Shaping a minibinder against a phage tail tube assembly chaperone

A site that mixes hydrocarbon with polar groups poses a chemical problem: a binder must shield the greasy side chains from water without stranding amides and charges. The phage tail tube assembly chaperone from Weissella hellenica offered such a site to a helical minibinder of 71 residues. All structures and binding outcomes described here were computationally predicted, not measured.

Target sequence: MNILFKELSAKPFEVKGSVKNLKKTYAIQLKLANMQEVSEQNPVESLKNMMEALNELSAYIVDILHLSKPQQEKLEDLSQNNLMRIT

Starting binder: SSILDKETLKKILKSAKKAYKKGFIDDEIFEKLEKKVKKILKSGDYSGESILFIFAIEISIAILIELAKNN

The two are predicted to dock like this:
């Protein structure tokens, strides 16, 4: 199956429904479902958990789409609009 | 698909519903994912955080639908 992300590439990415990708997909869906927004009650912990989750999402996208280094940099630039520098 | 387009997000939600009805997404997980996608649709917030979330959802649903075609 082909998926187009214009922000990363003019060419579609091929995505395979393999068992290896399925296992990673179930893991990431669990993470996506349980992602919490930053909370005023626990702001330091919730921000840490959010940043960790974003790193996991980014790694999943890089791995499944087989992103090149320039494409990984584009993905990082897109994600930085949401947060101050992560470090 | 472009994440900057509300119609693309609606297509993602429809595809998630199809995968859910075929039993490839757990009830609780689907409910949480649907709520999050609908929240992004209402806000129009396509920030980097939302972009990563939407990319991951679209990819994950595509894999589940592709697997369903092979079964």
């Amino acid at each position: 199956m082909n998926i187009l992300f214009k922000e990363l590439s003019a060419k579609p990415f091929e995505v395979k429904g393999s068992v290896k990708n399925l296992k990673k997909t179930y893991a990431i869906q669990l993470k996506l479902a349980n992602m919490q927004e930053v909370s005023e009650q626990n702001p330091v912990e919730s921000l840490k958990n959010m940043m960790e989750a974003l790193n996991e999402l980014s790694a999943y996208i890089v791995d499944i789409l087989h992103l090149s280094k320039p494409q990984q940099e584009k993905l990082e630039d897109l994600s930085q609009n949401n947060l101050m520098r992560i470090t | 698909s472009s994440i900057l387009d509300k119609e693309t997000l609606k297509k993602i939600l429809k595809s998630a519903k199809k995968a859910y009805k075929k039993g490839f997404i757990d009830d609780e997980i689907f409910e949480k994912l649907e709520k999050k996608v609908k929240k992004i649709l209402k806000s129009g917030d396509y920030s980097g955080e939302s972009i990563l979330f939407i990319f991951a959802i679209e990819i994950s649903i595509a894999i589940l639908i592709e697997l369903a075609k092979n079964n």

Each step mutated the parent, meaning the best design so far. Residues belong to the binder unless marked as the target's.

1. The first step combined G48->A/S60->A in helix 3. G48 had grazed target L78 and N82, while S60 had hydrogen-bonded to target Q29. The calculation strongly disfavored the pair, and the parent stayed. No reliable binding pose emerged, so neither the added methyl nor the missing hydroxyl could be singled out.

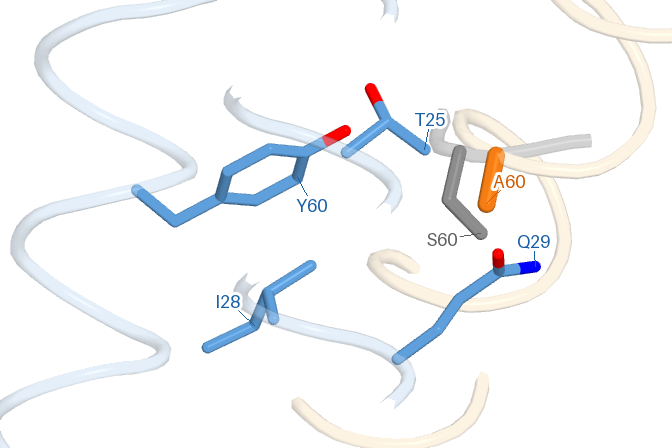
S60->A beside target T25, I28, Q29 and Y60, with the old side chain gray, the new one orange and the target's residues blue. These views use one predicted model apiece and draw its polar contacts as dashes; the text follows the consensus of the predictions, so the two can differ.

2. Next came S1->T/I3->V/L33->Y/F53->L. S1 and I3 had brushed the target around F5, while L33 in helix 2 and F53 in helix 3 had packed against target L32. Predicted binding was far weaker, and the set was dropped. The complex was too uncertain to show which mutation mattered.

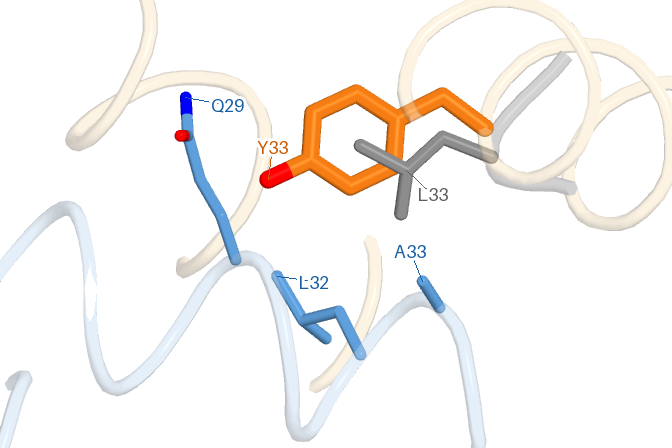
L33->Y with target Q29, L32 and A33.

3. L33->F/E66->R replaced a leucine resting on target L32 and A33 and a glutamate lying against target M1 and G17. The pair was predicted to be severely damaging and was discarded. Again there was no dependable pose; either the bulkier ring or the charge reversal might have been responsible.

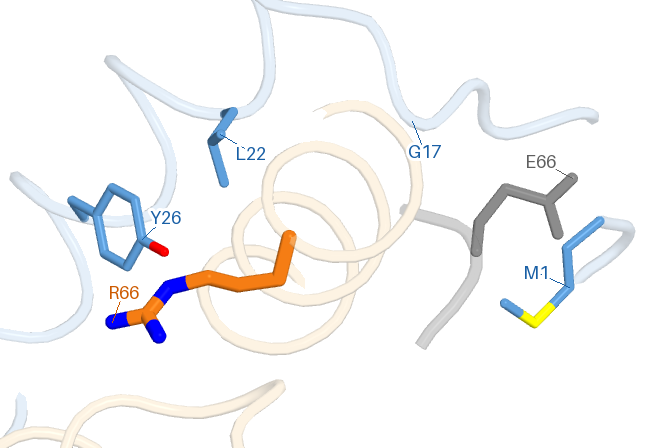
E66->R, laid onto the parent's pose, with target M1, G17, L22 and Y26.

4. In F55->L/S60->A, the old phenylalanine had sat among target F5, E7, L8, I61 and L75, and the serine had bonded to target Q29. Predicted binding weakened sharply, leaving the parent unchanged. A branched leucine may have filled the ring's space poorly, but no trustworthy pose was available to check.

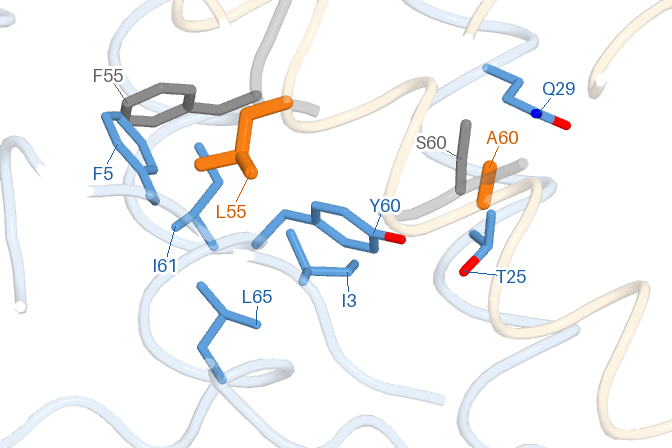
F55->L/S60->A with target I3, F5, T25, Q29, Y60, I61 and L65.

5. I57->L/S60->A altered an isoleucine touching target L32 and the same serine. The calculation favored this pair, which became the parent. L57 kept the contact with target L32, while A60 gave up the hydrogen bond and lay lightly against target T25, I28 and Y60. Both new residues suit helices well, which may have helped. The result also cast suspicion on the mutations that had accompanied alanine in steps 1 and 4.

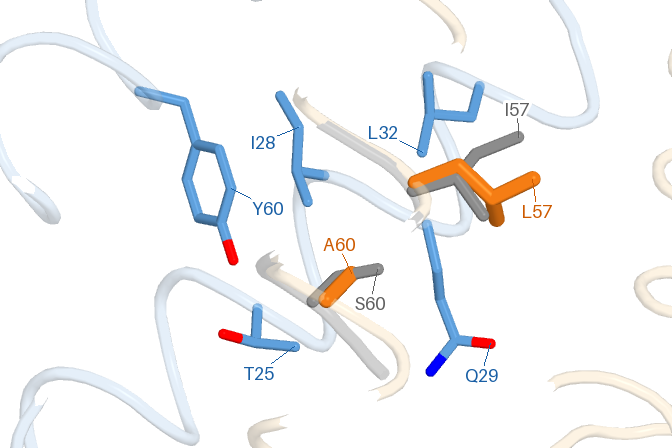
I57->L/S60->A with target T25, I28, Q29, L32 and Y60.

6. This step made S2->N/E58->R/I63->V/L67->V. S2 had skimmed target E7, E58 had touched target F5, I63 had met target M1, V15, L22 and T25, and L67 had rested on target L22. Predicted binding was stronger, and all were carried forward. R58 packed on target I3 and F5 and hydrogen-bonded to the target L4 backbone, a plausible gain from arginine's reach. V63 fitted against target V15, N21 and T25, V67 met target G17 and L22, and N2 had no lasting contact. Individual contributions could not be separated.

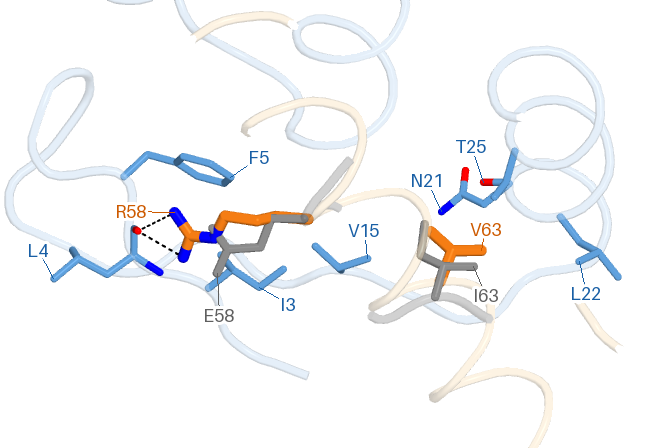
E58->R/I63->V with target I3, L4, F5, V15, N21, L22 and T25.

7. A60->G removed the methyl group lying near target T25, I28 and Y60. The calculation disfavored it, so alanine stayed. Glycine no longer reached target I28, and its flexibility probably made helix 3 less stable.

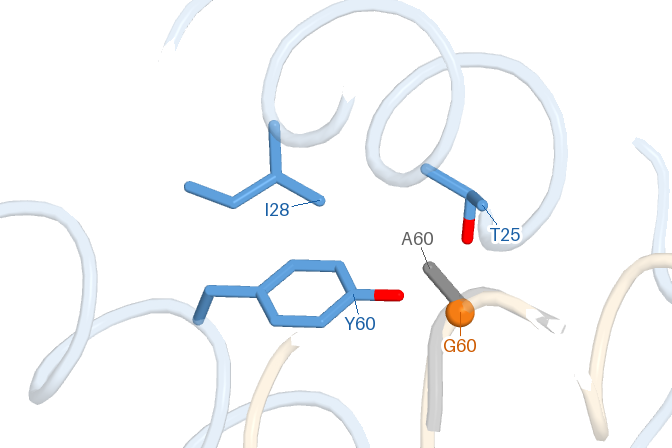
A60->G with target T25, I28 and Y60.

8. K36->V/K39->H changed two lysines of helix 2. K36 had packed on target A33 and bonded to the target M35 backbone, and K39 had formed a salt bridge with target E37. Predicted binding was much weaker, and the lysines were retained. V36 only grazed target Q36, and H39 found no stable partner. This polar edge apparently called for long, positively charged side chains.

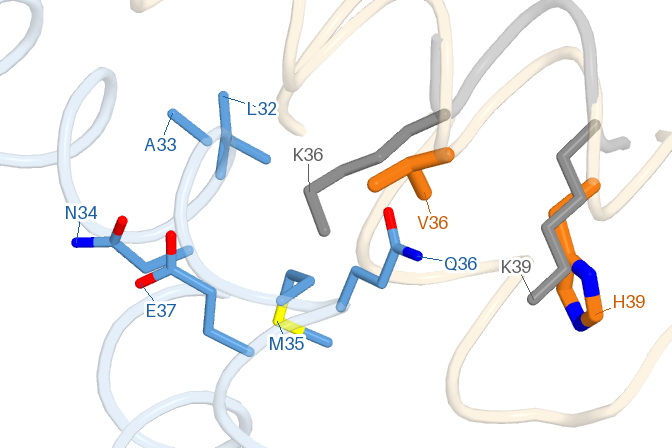
K36->V/K39->H with target L32, A33, N34, M35, Q36 and E37.

9. F53->L/A60->S exchanged the ring on target L32 and the methyl near target T25, I28 and Y60. The pair was predicted to be damaging and was not kept. L53 still touched target L32, and S60 regained its hydrogen bond to target Q29. That bond evidently did not offset the cost of a smaller residue at 53, a more polar one at 60, or both.

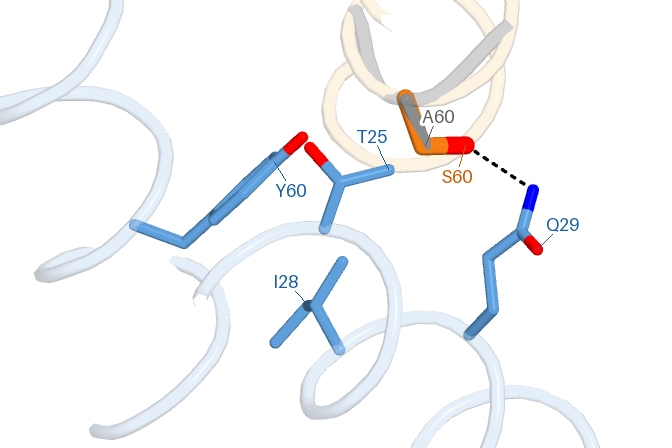
A60->S with target T25, I28, Q29 and Y60.

10. F55->M alone replaced the ring nestled among target F5, E7, L8, I61 and L75. It was predicted to be advantageous and entered the parent. M55 packed on target F5, L8 and L75, while S1 gained a hydrogen bond to target E7. A flexible, unbranched chain may have followed this hydrophobic pocket better than either the ring or the leucine of step 4.

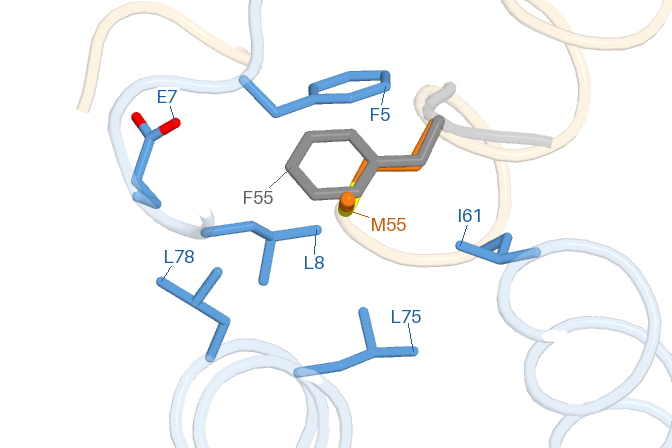
F55->M with target F5, E7, L8, I61, L75 and L78.

11. F53->I/A56->V/A62->I/V67->I reshaped helix 3. F53 had touched target L32; A56, target L57 and I61; A62, target M1, I3 and V15; and V67, target G17 and L22. The set was heavily disfavored by the calculation and abandoned. V56 additionally reached target I28 and Y60, but R58 lost its backbone bond and M55 left target L8. Extra bulk may have displaced the helix.

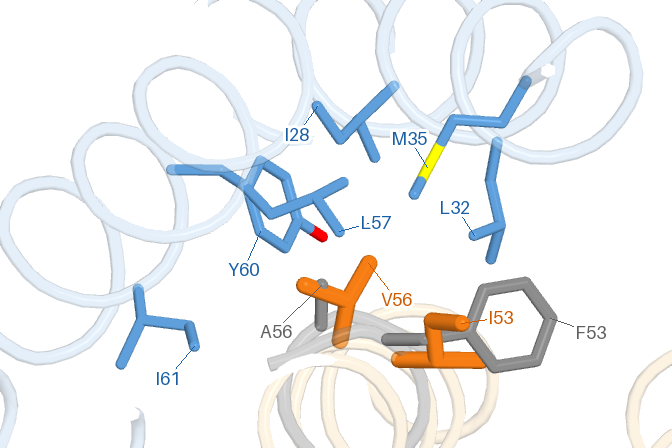
F53->I/A56->V with target I28, L32, M35, L57, Y60 and I61.

12. Y46->D/L64->N replaced a loop tyrosine with no regular target contact and a leucine packed on target T25. Predicted binding strengthened, making this the new parent. N64 hydrogen-bonded to target Q29, whereas D46 merely brushed target N82. Pairing amide with amide was a plausible benefit, though the aspartate may also have contributed.

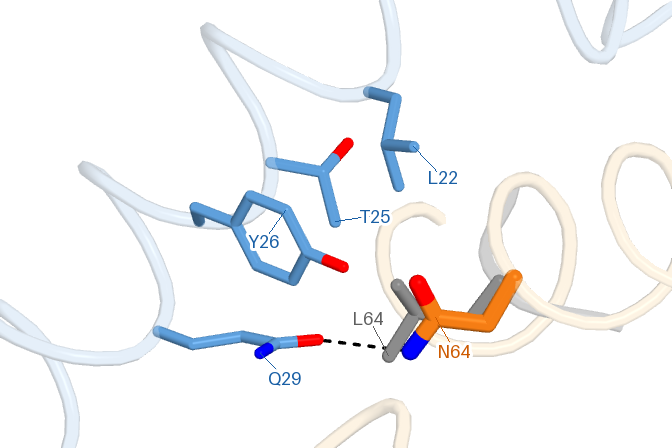
L64->N with target L22, T25, Y26 and Q29.

13. The next set was K36->M/E49->D/A56->S/N70->D. K36 and N70 had bonded to the target backbone at M35 and G17, respectively; E49 had touched target L54, and A56 target L32 and I61. The calculation found it very damaging, so the parent stood. D49 gained a hydrogen bond to target N82, but both backbone bonds vanished, probably because methionine and aspartate side chains lack the necessary donors. S56 met target Y60 instead of alanine's partners.

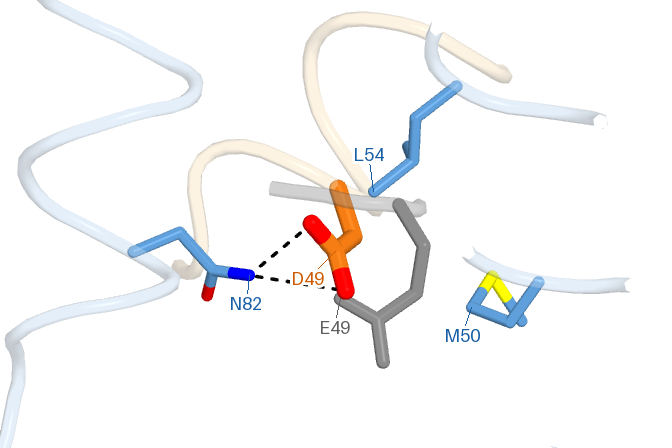
E49->D with target M50, L54 and N82.

14. I3->T/K36->I/D46->G/F53->I changed residues that had touched, in order, target F5 and E7; target L32, A33 and M35; target N82, faintly; and target L32. Predicted binding fell steeply, and none was adopted. I53 still packed on target L32, but T3 left target F5, I36 lost steady contact, and K32 no longer bonded to target N34. Helix 2 seemed again to loosen without K36.

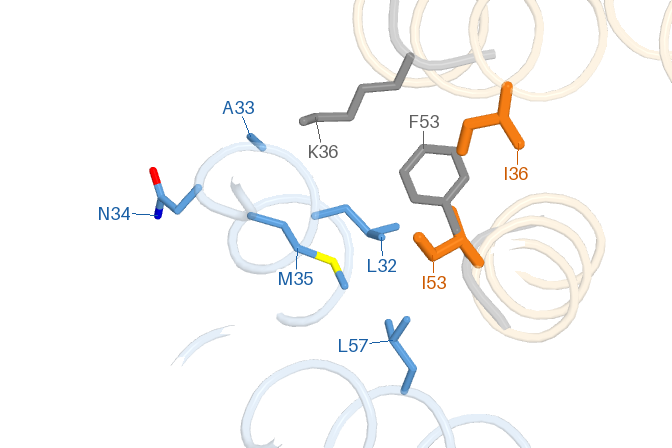
K36->I/F53->I with target L32, A33, N34, M35 and L57.

15. In L33->A/A56->M/L57->T/A62->V, the first three original residues had all packed on target L32, and A62 on target M1, I3 and V15. The calculation strongly disfavored the combination, which was set aside. A33 and T57 lost their hold, M56 lay against target I28, L57 and Y60, and V62 kept alanine's partners. Uncovering target L32 was a likely cost.

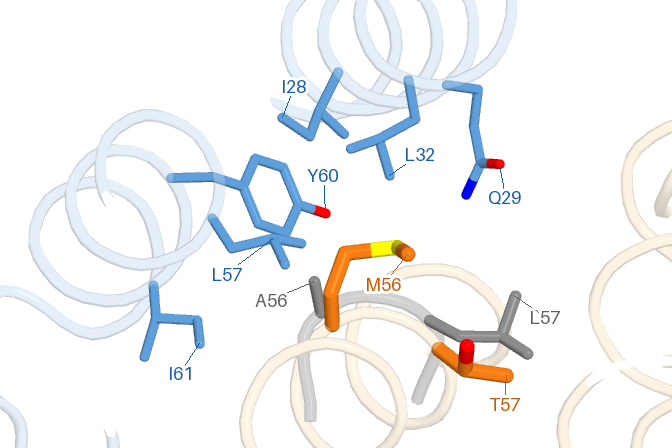
A56->M/L57->T with target I28, Q29, L32, L57, Y60 and I61.

16. F24->L/A56->I altered a loop residue whose backbone had bonded to target Q29 and the alanine facing target L32 and I61. Predicted binding was far weaker, and the parent was kept. L24 lost the bond. I56 added contacts with target I28, L57 and Y60, yet the binder's L57 slipped off target L32 and R58 off target I3, suggesting that the larger residue acted as a wedge.

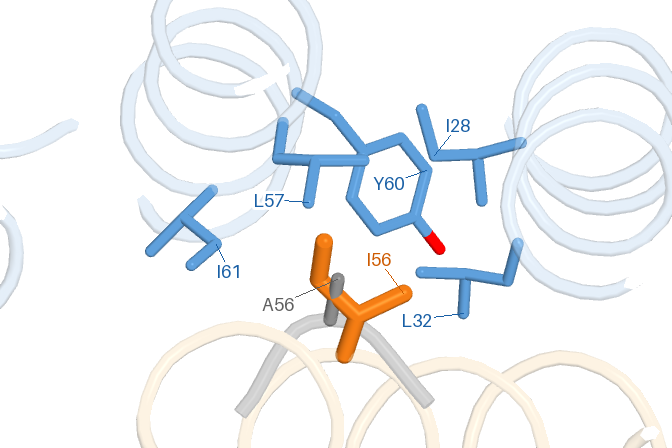
A56->I with target I28, L32, L57, Y60 and I61.

The best design was the parent from step 12, carrying S2->N/Y46->D/F55->M/I57->L/E58->R/S60->A/I63->V/L64->N/L67->V. Its interface was modelled with confidence, and its predicted binding was far stronger than that of the starting binder.

Final binder: SNILDKETLKKILKSAKKAYKKGFIDDEIFEKLEKKVKKILKSGDDSGESILFIMALRIAIAVNIEVAKNN

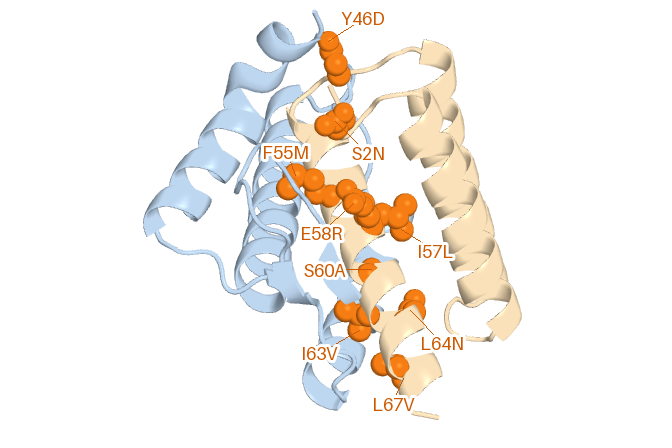
The whole final complex, with the target pale blue, the binder pale orange and side chains that differ from the start as orange spheres.

For this target, the predictions favored a hydrophobic face on helix 3. Methionine at 55 suited the pocket of target F5, L8, I61 and L75, flanked by the binder's L52 and I59, which were never varied. L33, F53 and L57 covered target L32, and valines at 63 and 67 lay near target V15 and L22. Alanine was preferred at 56, 60 and 62.

Around that face, the predictions favored polar side chains able to reach a partner: K36, R58 and N70 for the target backbone, K39 for target E37, and N64 for target Q29. They argued against glycine at 60, replacing A56, enlarging A62, removing the lysines at 36 and 39, or swapping out L33 or F53. Only the preferences for methionine over phenylalanine at 55 and alanine over glycine at 60 rested on single mutations; the others were inferred from combinations.